Scientist: The target is the Legionella N-acetyltransferase ats1, possibly just one domain: MQKFVRAATVEDLDFIYSSLQEDLKEQGVLHRFSYSKEDFRKAIFCDNPLAFFLILIMNEQRAGFVNYTMDNRNFTVNFPSKNLYINDLYVKKSYRRMKGATLLMEKIKEIAIKNSCGRIEGFVLADNTVSLAFYQKYMRAKIISDGLHYMRLEVNPSSNAPT

The starting nanobody, numbered sequentially, is: QVQLVESGGGSVQAGGSLRLSCAASGVTDGIVLMGWFRQAPGKQREFVAAIRNPGGTTYYADSVKGRFTITRDNAKNTMYLQMDSLKPEDTAVYYCNALEKIILRGYKPYWGQGTQVTVSS

The two are predicted to dock like this:
Amino acid sequence: MQKFVRAATVEDLDFIYSSLQEDLKEQGVLHRFSYSKEDFRKAIFCDNPLAFFLILIMNEQRAGFVNYTMDNRNFTVNFPSKNLYINDLYVKKSYRRMKGATLLMEKIKEIAIKNSCGRIEGFVLADNTVSLAFYQKYMRAKIISDGLHYMRLEVNPSSNAPT
Amino acid sequence: QVQLVESGGGSVQAGGSLRLSCAASGVTDGIVLMGWFRQAPGKQREFVAAIRNPGGTTYYADSVKGRFTITRDNAKNTMYLQMDSLKPEDTAVYYCNALEKIILRGYKPYWGQGTQVTVSS
């Protein structure tokens, strides 16, 4: 089975636009999504996008995505280096349990290193025991339970400063 | 903006019961999850229970499974935690929590002010 992750291009617009809405519908908040497809295209496929997308490919099919930002956002402490923050990670139901999330996260790590990010962070919903187990055991991320479960993967030794 | 107000805390003897309530107000239609966390003196805040919006799927910490039940009245935007077979170890400040999905930016948490639960031997 061919599996890989690549950066999104504008040819992925239809997939991303529909799959993000599917994810938001599963969460019960599709009504909060007000982008037209053209406004979404302009916001994402431009020189300074609102968020970046990676596409999961399985057997030549688009199977999922992750979207992320890179900024100085830190939920627990001021941190002097750039962070990679994961906004959404979605794998279509028919492609789940095939290590797609692992491939997406390995690509995220590669991007964080390439861009000199000190941390990879994201929220994990408290009810999502599968994602918690994945981040703790497989990715060896630190789970910080201050109000939410924060996932934090330190990218280099200097980024292990106390929270 | 979401505001959360807890009620129902108090003192009870071990083996007793309490029911906590959390009323949500403001712009609540972006809330994807509500739940309870608790913090005992000198300890870190810990997860207790959560309930999904919509669908009502529930999740519990191992330490409370079988004893606590989380429910939600969607018409009243109110979440409840029924706590039965209470133990001294359940003594803590209980915090209501809600998570709002922010499009392309992850989640924003909201917290209540907390309500004290005291379980005496």

Where does it sit?

Colleague: Its CDR3 lies against the target's helical L24 and F40 and strand residues F53, N87, D88 and F123. CDR1 meets the target's H31 and R32, and CDR2 its D127 loop. All structures and binding changes here are computed, not measured.

Scientist: The first trial pairs N53T in CDR2 with G106N in CDR3. N53 grazes the target's Q27, and G106 its Y85 and N87.

Colleague: Predicted affinity decreases sharply, and no reliable pose emerges. Position 106 may lack room for a side chain, but either edit could be responsible.

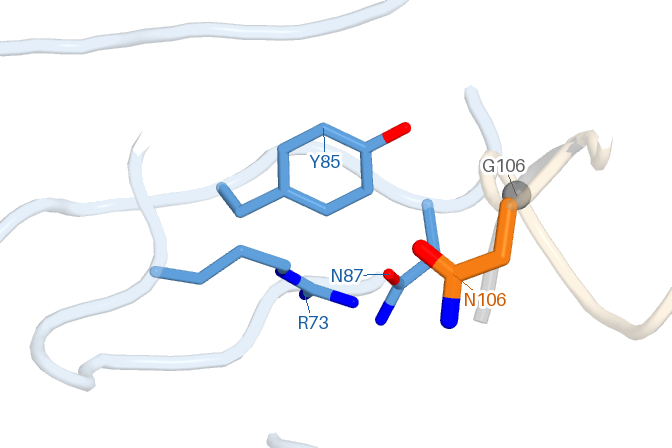
G106N overlaid on the earlier pose near R73, Y85 and N87, with the old side chain gray, the new orange and target residues blue. Only one of the repeated predictions is pictured each time, with dashes for its possible hydrogen bonds; some don't hold up in repeat predictions, and the text doesn't count them.

Scientist: What about K101V with I103K in CDR3? K101 touches the target's L24 and V29, hydrogen-bonds to N87's backbone and salt-bridges to D88. I103 meets its L24, R32 and F33.

Colleague: The pair comes out far behind in the prediction, without a dependable pose. Valine cannot keep the salt bridge, and lysine brings charge into a largely greasy spot; either could hurt.

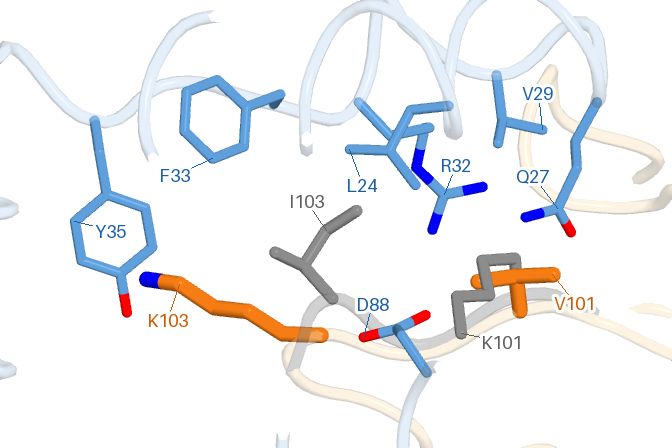
K101V and I103K overlaid on the earlier pose, near target L24, R32, F33 and D88.

Scientist: And G30N with L33A in CDR1? G30 brushes the target's V29, H31 and R32, while L33 rests on its L125.

Colleague: Predicted affinity decreases. N30 lies against the target's R32, A33 has no lasting contact, and the binder's E100 loses its salt bridge to R32. That loss or the missing leucine may outweigh new packing elsewhere.

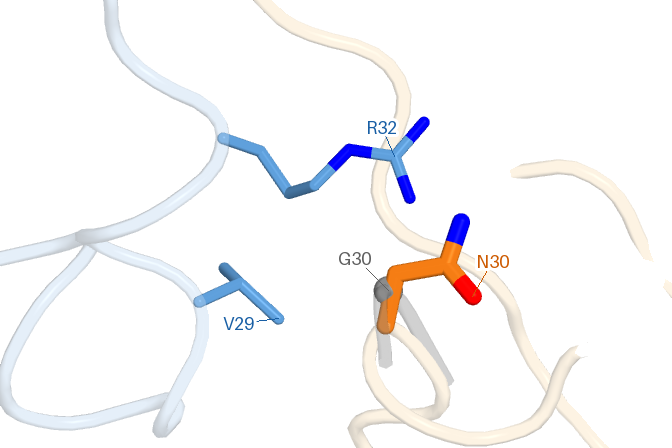
G30N beside target V29 and R32.

Scientist: Suppose that glycine changes by G30S, alongside V32I. The binder's V32 touches the target's V29.

Colleague: That falls far behind in the prediction, with no trustworthy pose. Both edits add bulk, so CDR1 may be crowded, though I can't separate them.

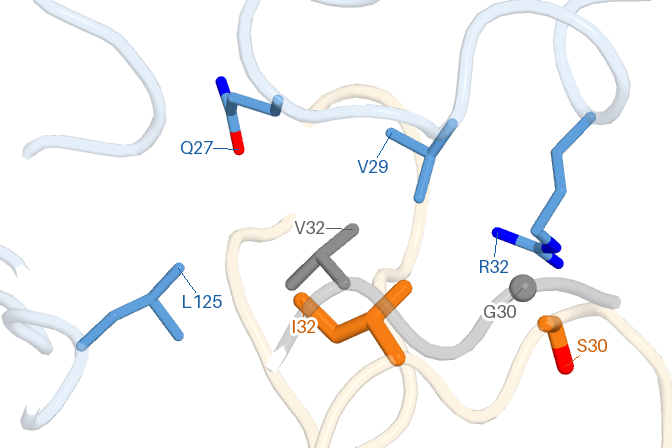
G30S and V32I near target Q27, V29, R32 and L125.

Scientist: How do Y59N and I103Y fare? Y59 in CDR2 leans on the target's D127, and I103 fills the spot by its L24 and F33.

Colleague: Predicted affinity decreases greatly, and the pose is uncertain. Tyrosine may be too big at 103, but removing the ring at 59 could also contribute.

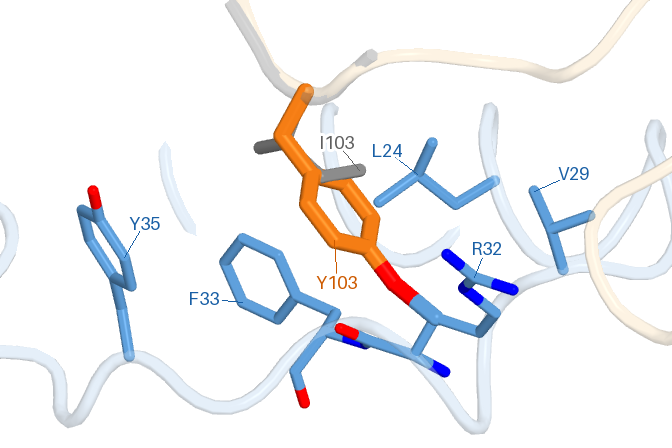
I103Y among target L24, V29, R32, F33 and Y35.

Scientist: What does V32F do alone, replacing the valine against the target's V29?

Colleague: It comes out behind in the prediction. The ring keeps that contact and reaches the target's L125, but the binder's D29 loses a hydrogen bond to the target's H31. Extra bulk may shift CDR1.

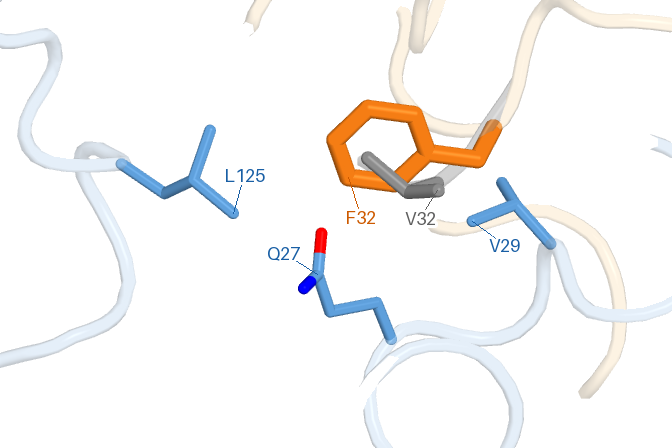
V32F near target Q27, V29 and L125.

Scientist: And I103R, where isoleucine meets the target's L24, R32 and F33?

Colleague: There is a large decrease in predicted affinity, and no convincing pose. Arginine would put like charge beside the target's R32. With the lysine and tyrosine variants, this suggests a preference for something compact and nonpolar.

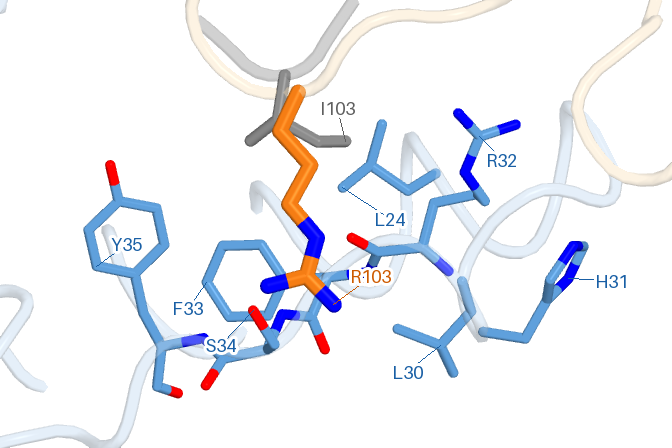
I103R overlaid on the earlier pose, near target L24, R32 and F33.

Scientist: Take G106Q, at the glycine skimming the target's Y85 and N87.

Colleague: The prediction puts it far behind, with the pose unresolved. As with the asparagine variant, the likely trouble is limited space, or a loop shape that needs glycine's flexibility.

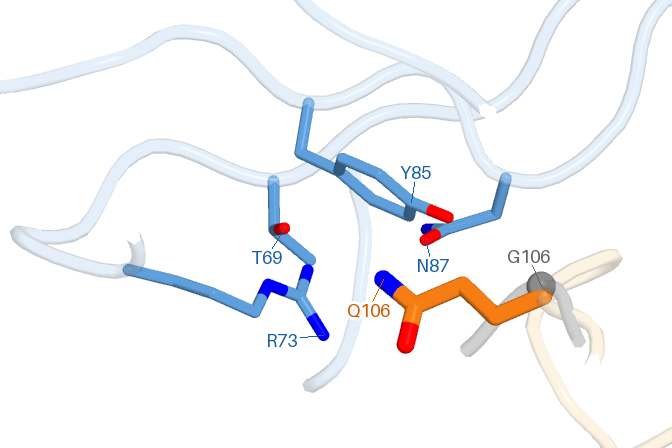
G106Q overlaid on the earlier pose, near target T69, R73, Y85 and N87.

Scientist: What of R52D with Y107M? R52 in CDR2 salt-bridges to the target's D127. Y107 in CDR3 hydrogen-bonds to its Q27 and lies on F123 and L125.

Colleague: Predicted affinity decreases steeply, leaving no credible pose. Aspartate would repel the target's D127, and methionine lacks tyrosine's ring and hydroxyl. Either could explain it.

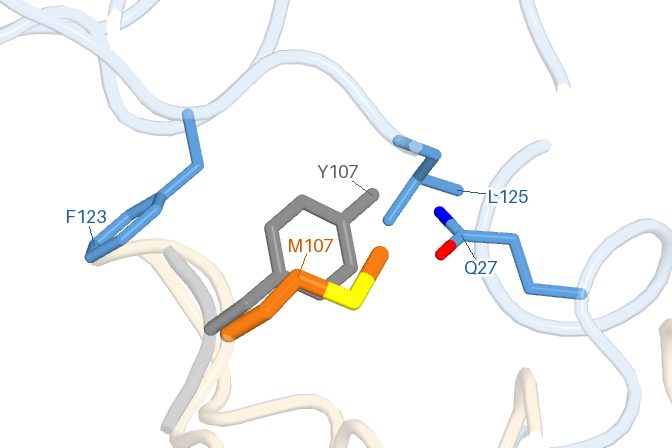
Y107M overlaid on the earlier pose, near target Q27, F123 and L125.

Scientist: Consider D29W in CDR1. The aspartate touches the target's H31, hydrogen-bonds to it through backbone and side chain, and salt-bridges to R32.

Colleague: It ends up behind in the prediction. Tryptophan touches both residues and keeps the backbone bond, but that apparently cannot replace the carboxylate's polar interactions.

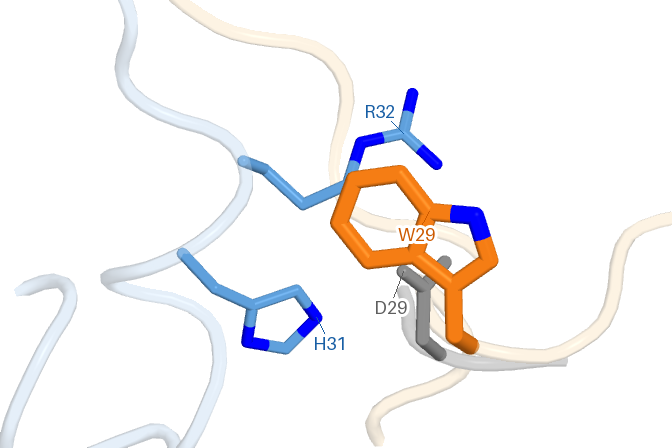
D29W beside target H31 and R32.

Scientist: And Y59K, replacing the tyrosine on the target's D127?

Colleague: Predicted affinity increases, so this becomes the working design. Lysine touches the target's D127 and T129. Positive charge probably suits the nearby aspartate, although no salt bridge appears.

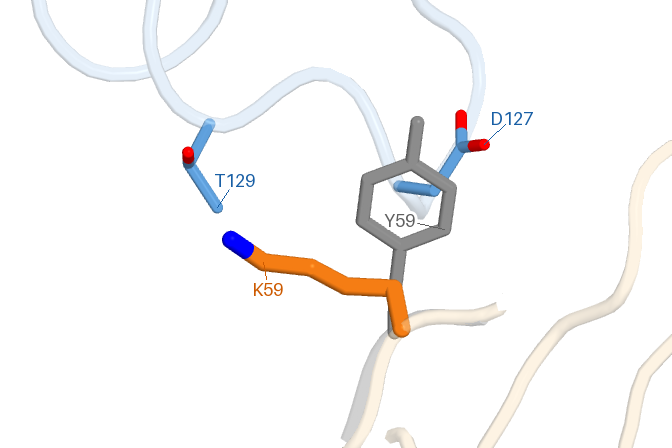
Y59K beside target D127 and T129.

Scientist: On that background, what about G30I? The glycine lightly touches the target's V29 and R32.

Colleague: It lands far behind the working design in the prediction. Isoleucine presses on the target's R32, which loses its salt bridge with the binder's D29 and its packing with I103. Every variant replacing G30 trails, suggesting that side chains here disturb the arrangement around that arginine.

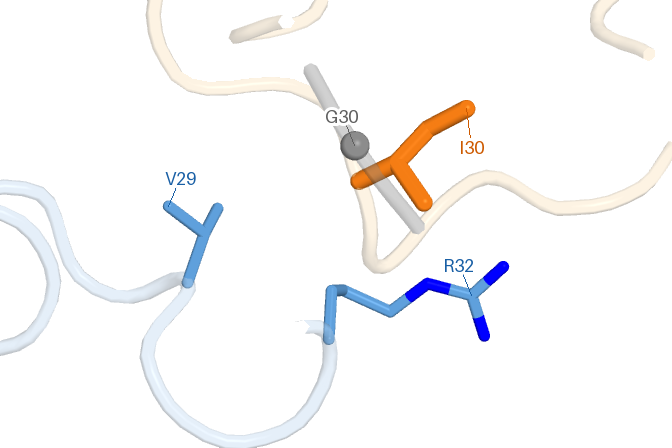
G30I beside target V29 and R32.

Scientist: How about A50K in CDR2 with N97G in CDR3? A50 hardly reaches the target's D127, and N97 just brushes its G147.

Colleague: Together they come out ahead in the prediction and join Y59K in the working design. K50 hydrogen-bonds to the target's H149, while G97 makes no stable contact. Packing rearranges: the binder's F37 gains the target's L148 and L99 gains F123, while F47, P109 and W111 lose contacts. The new bond or the repacking may help; neither edit is isolated.

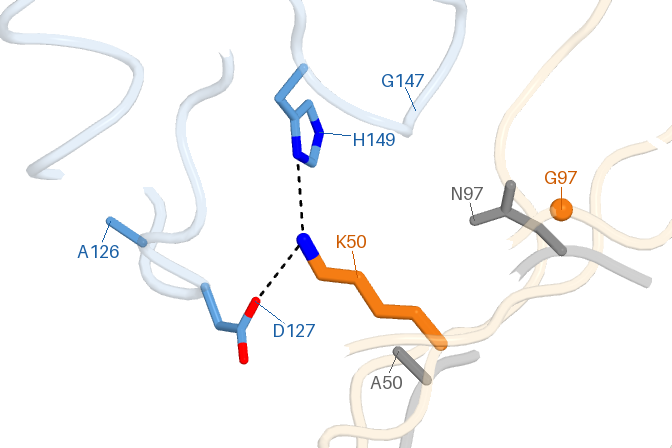
A50K and N97G near target A126, D127, G147 and H149.

Scientist: What happens with L104F? This CDR3 leucine nestles against the target's Y35, F40 and F53, its backbone hydrogen-bonded to N87.

Colleague: Predicted affinity decreases. Phenylalanine keeps all that and adds the target's L20 and F33, so the contacts don't explain the result. Perhaps leucine's shape fits the pocket better.

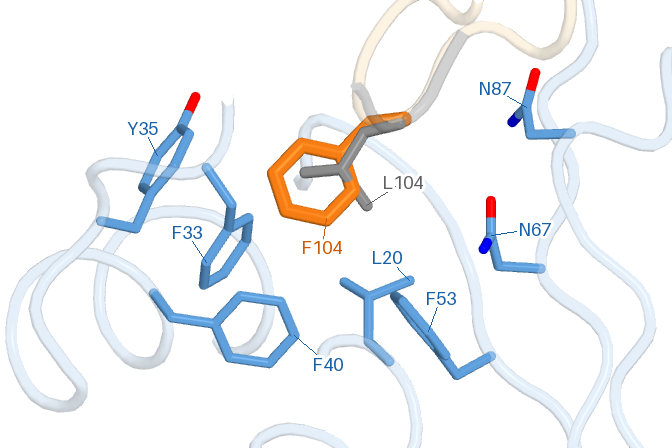
L104F among target L20, F33, Y35, F40 and F53.

Scientist: And L104M in that pocket, with D29P replacing the aspartate that holds the target's H31 and R32?

Colleague: The prediction places that far behind. Methionine keeps leucine's contacts and adds the target's L20 and I44. Proline retains packing and a backbone bond with H31, but loses the side-chain bond and salt bridge. That echoes D29W, though methionine may share the blame.

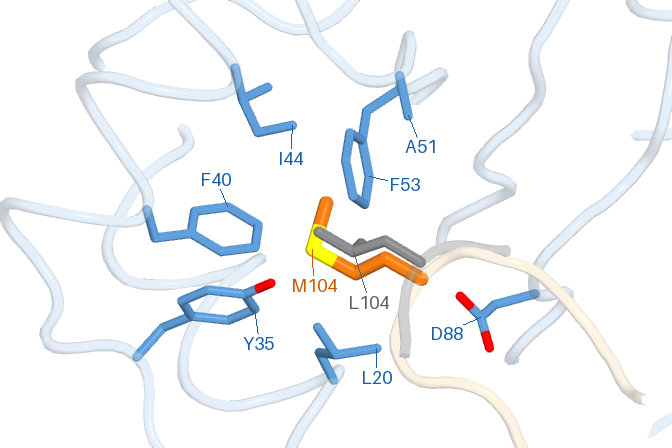
L104M among target L20, Y35, F40, I44 and F53.

Scientist: What about Y107I? The tyrosine hydrogen-bonds to the target's Q27 and lies against Q27, F123 and L125.

Colleague: Predicted affinity decreases substantially. Isoleucine keeps the target's F123 and gains a backbone hydrogen bond to Y85, but loses Q27 and L125. The binder's D29 also loses a bond to H31. Tyrosine's reach and hydroxyl probably matter, consistent with the methionine variant.

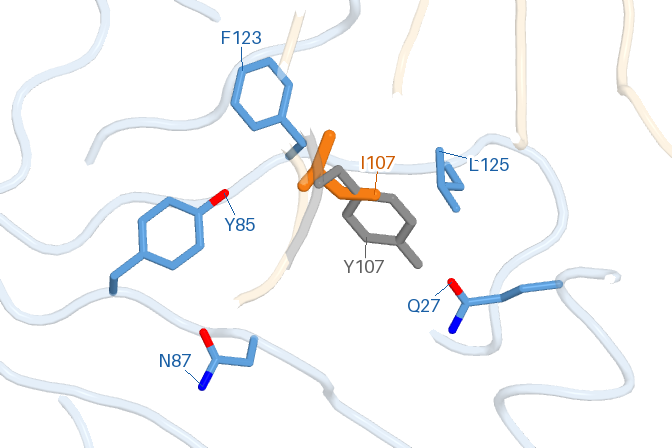
Y107I near target Q27, Y85, N87, F123 and L125.

Scientist: Which design is best overall?

Colleague: The one carrying A50K, Y59K and N97G, far ahead of the start in predicted affinity, with a moderately confident interface: QVQLVESGGGSVQAGGSLRLSCAASGVTDGIVLMGWFRQAPGKQREFVAKIRNPGGTTKYADSVKGRFTITRDNAKNTMYLQMDSLKPEDTAVYYCGALEKIILRGYKPYWGQGTQVTVSS

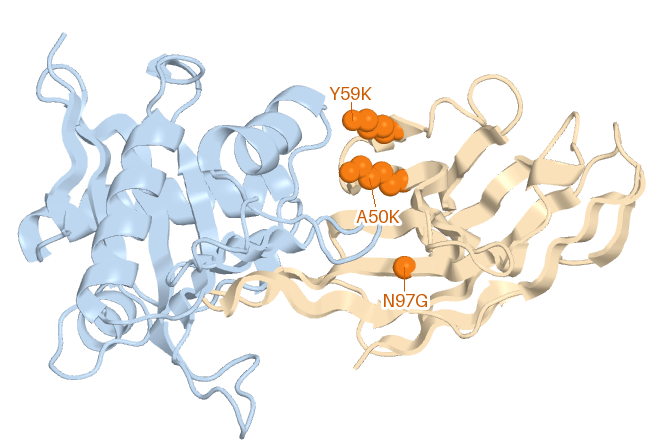
The final complex, with target pale blue, binder pale orange and side chains differing from the start as orange spheres.

Scientist: So what does this target want from a binder?

Colleague: The predictions favor a CDR3 with compact hydrophobic I103 against the target's L24 and F33, L104 in its aromatic pocket, and Y107 spanning its Q27, F123 and L125. They favor complementary charges: the binder's D29 and E100 at the target's R32, K101 at D88, and R52 at D127, though E100, K101 and R52 are never edited alone. Lysine is preferred at binder position 59, although it has no steady contact in the final model, as is K50 toward the target's H149 when paired with G97.

They disfavor replacing the binder's glycines at 30 and 106, enlarging V32, putting positive charge at 103, or trading polar bonds for packing. Touching more target residues does not by itself raise predicted affinity.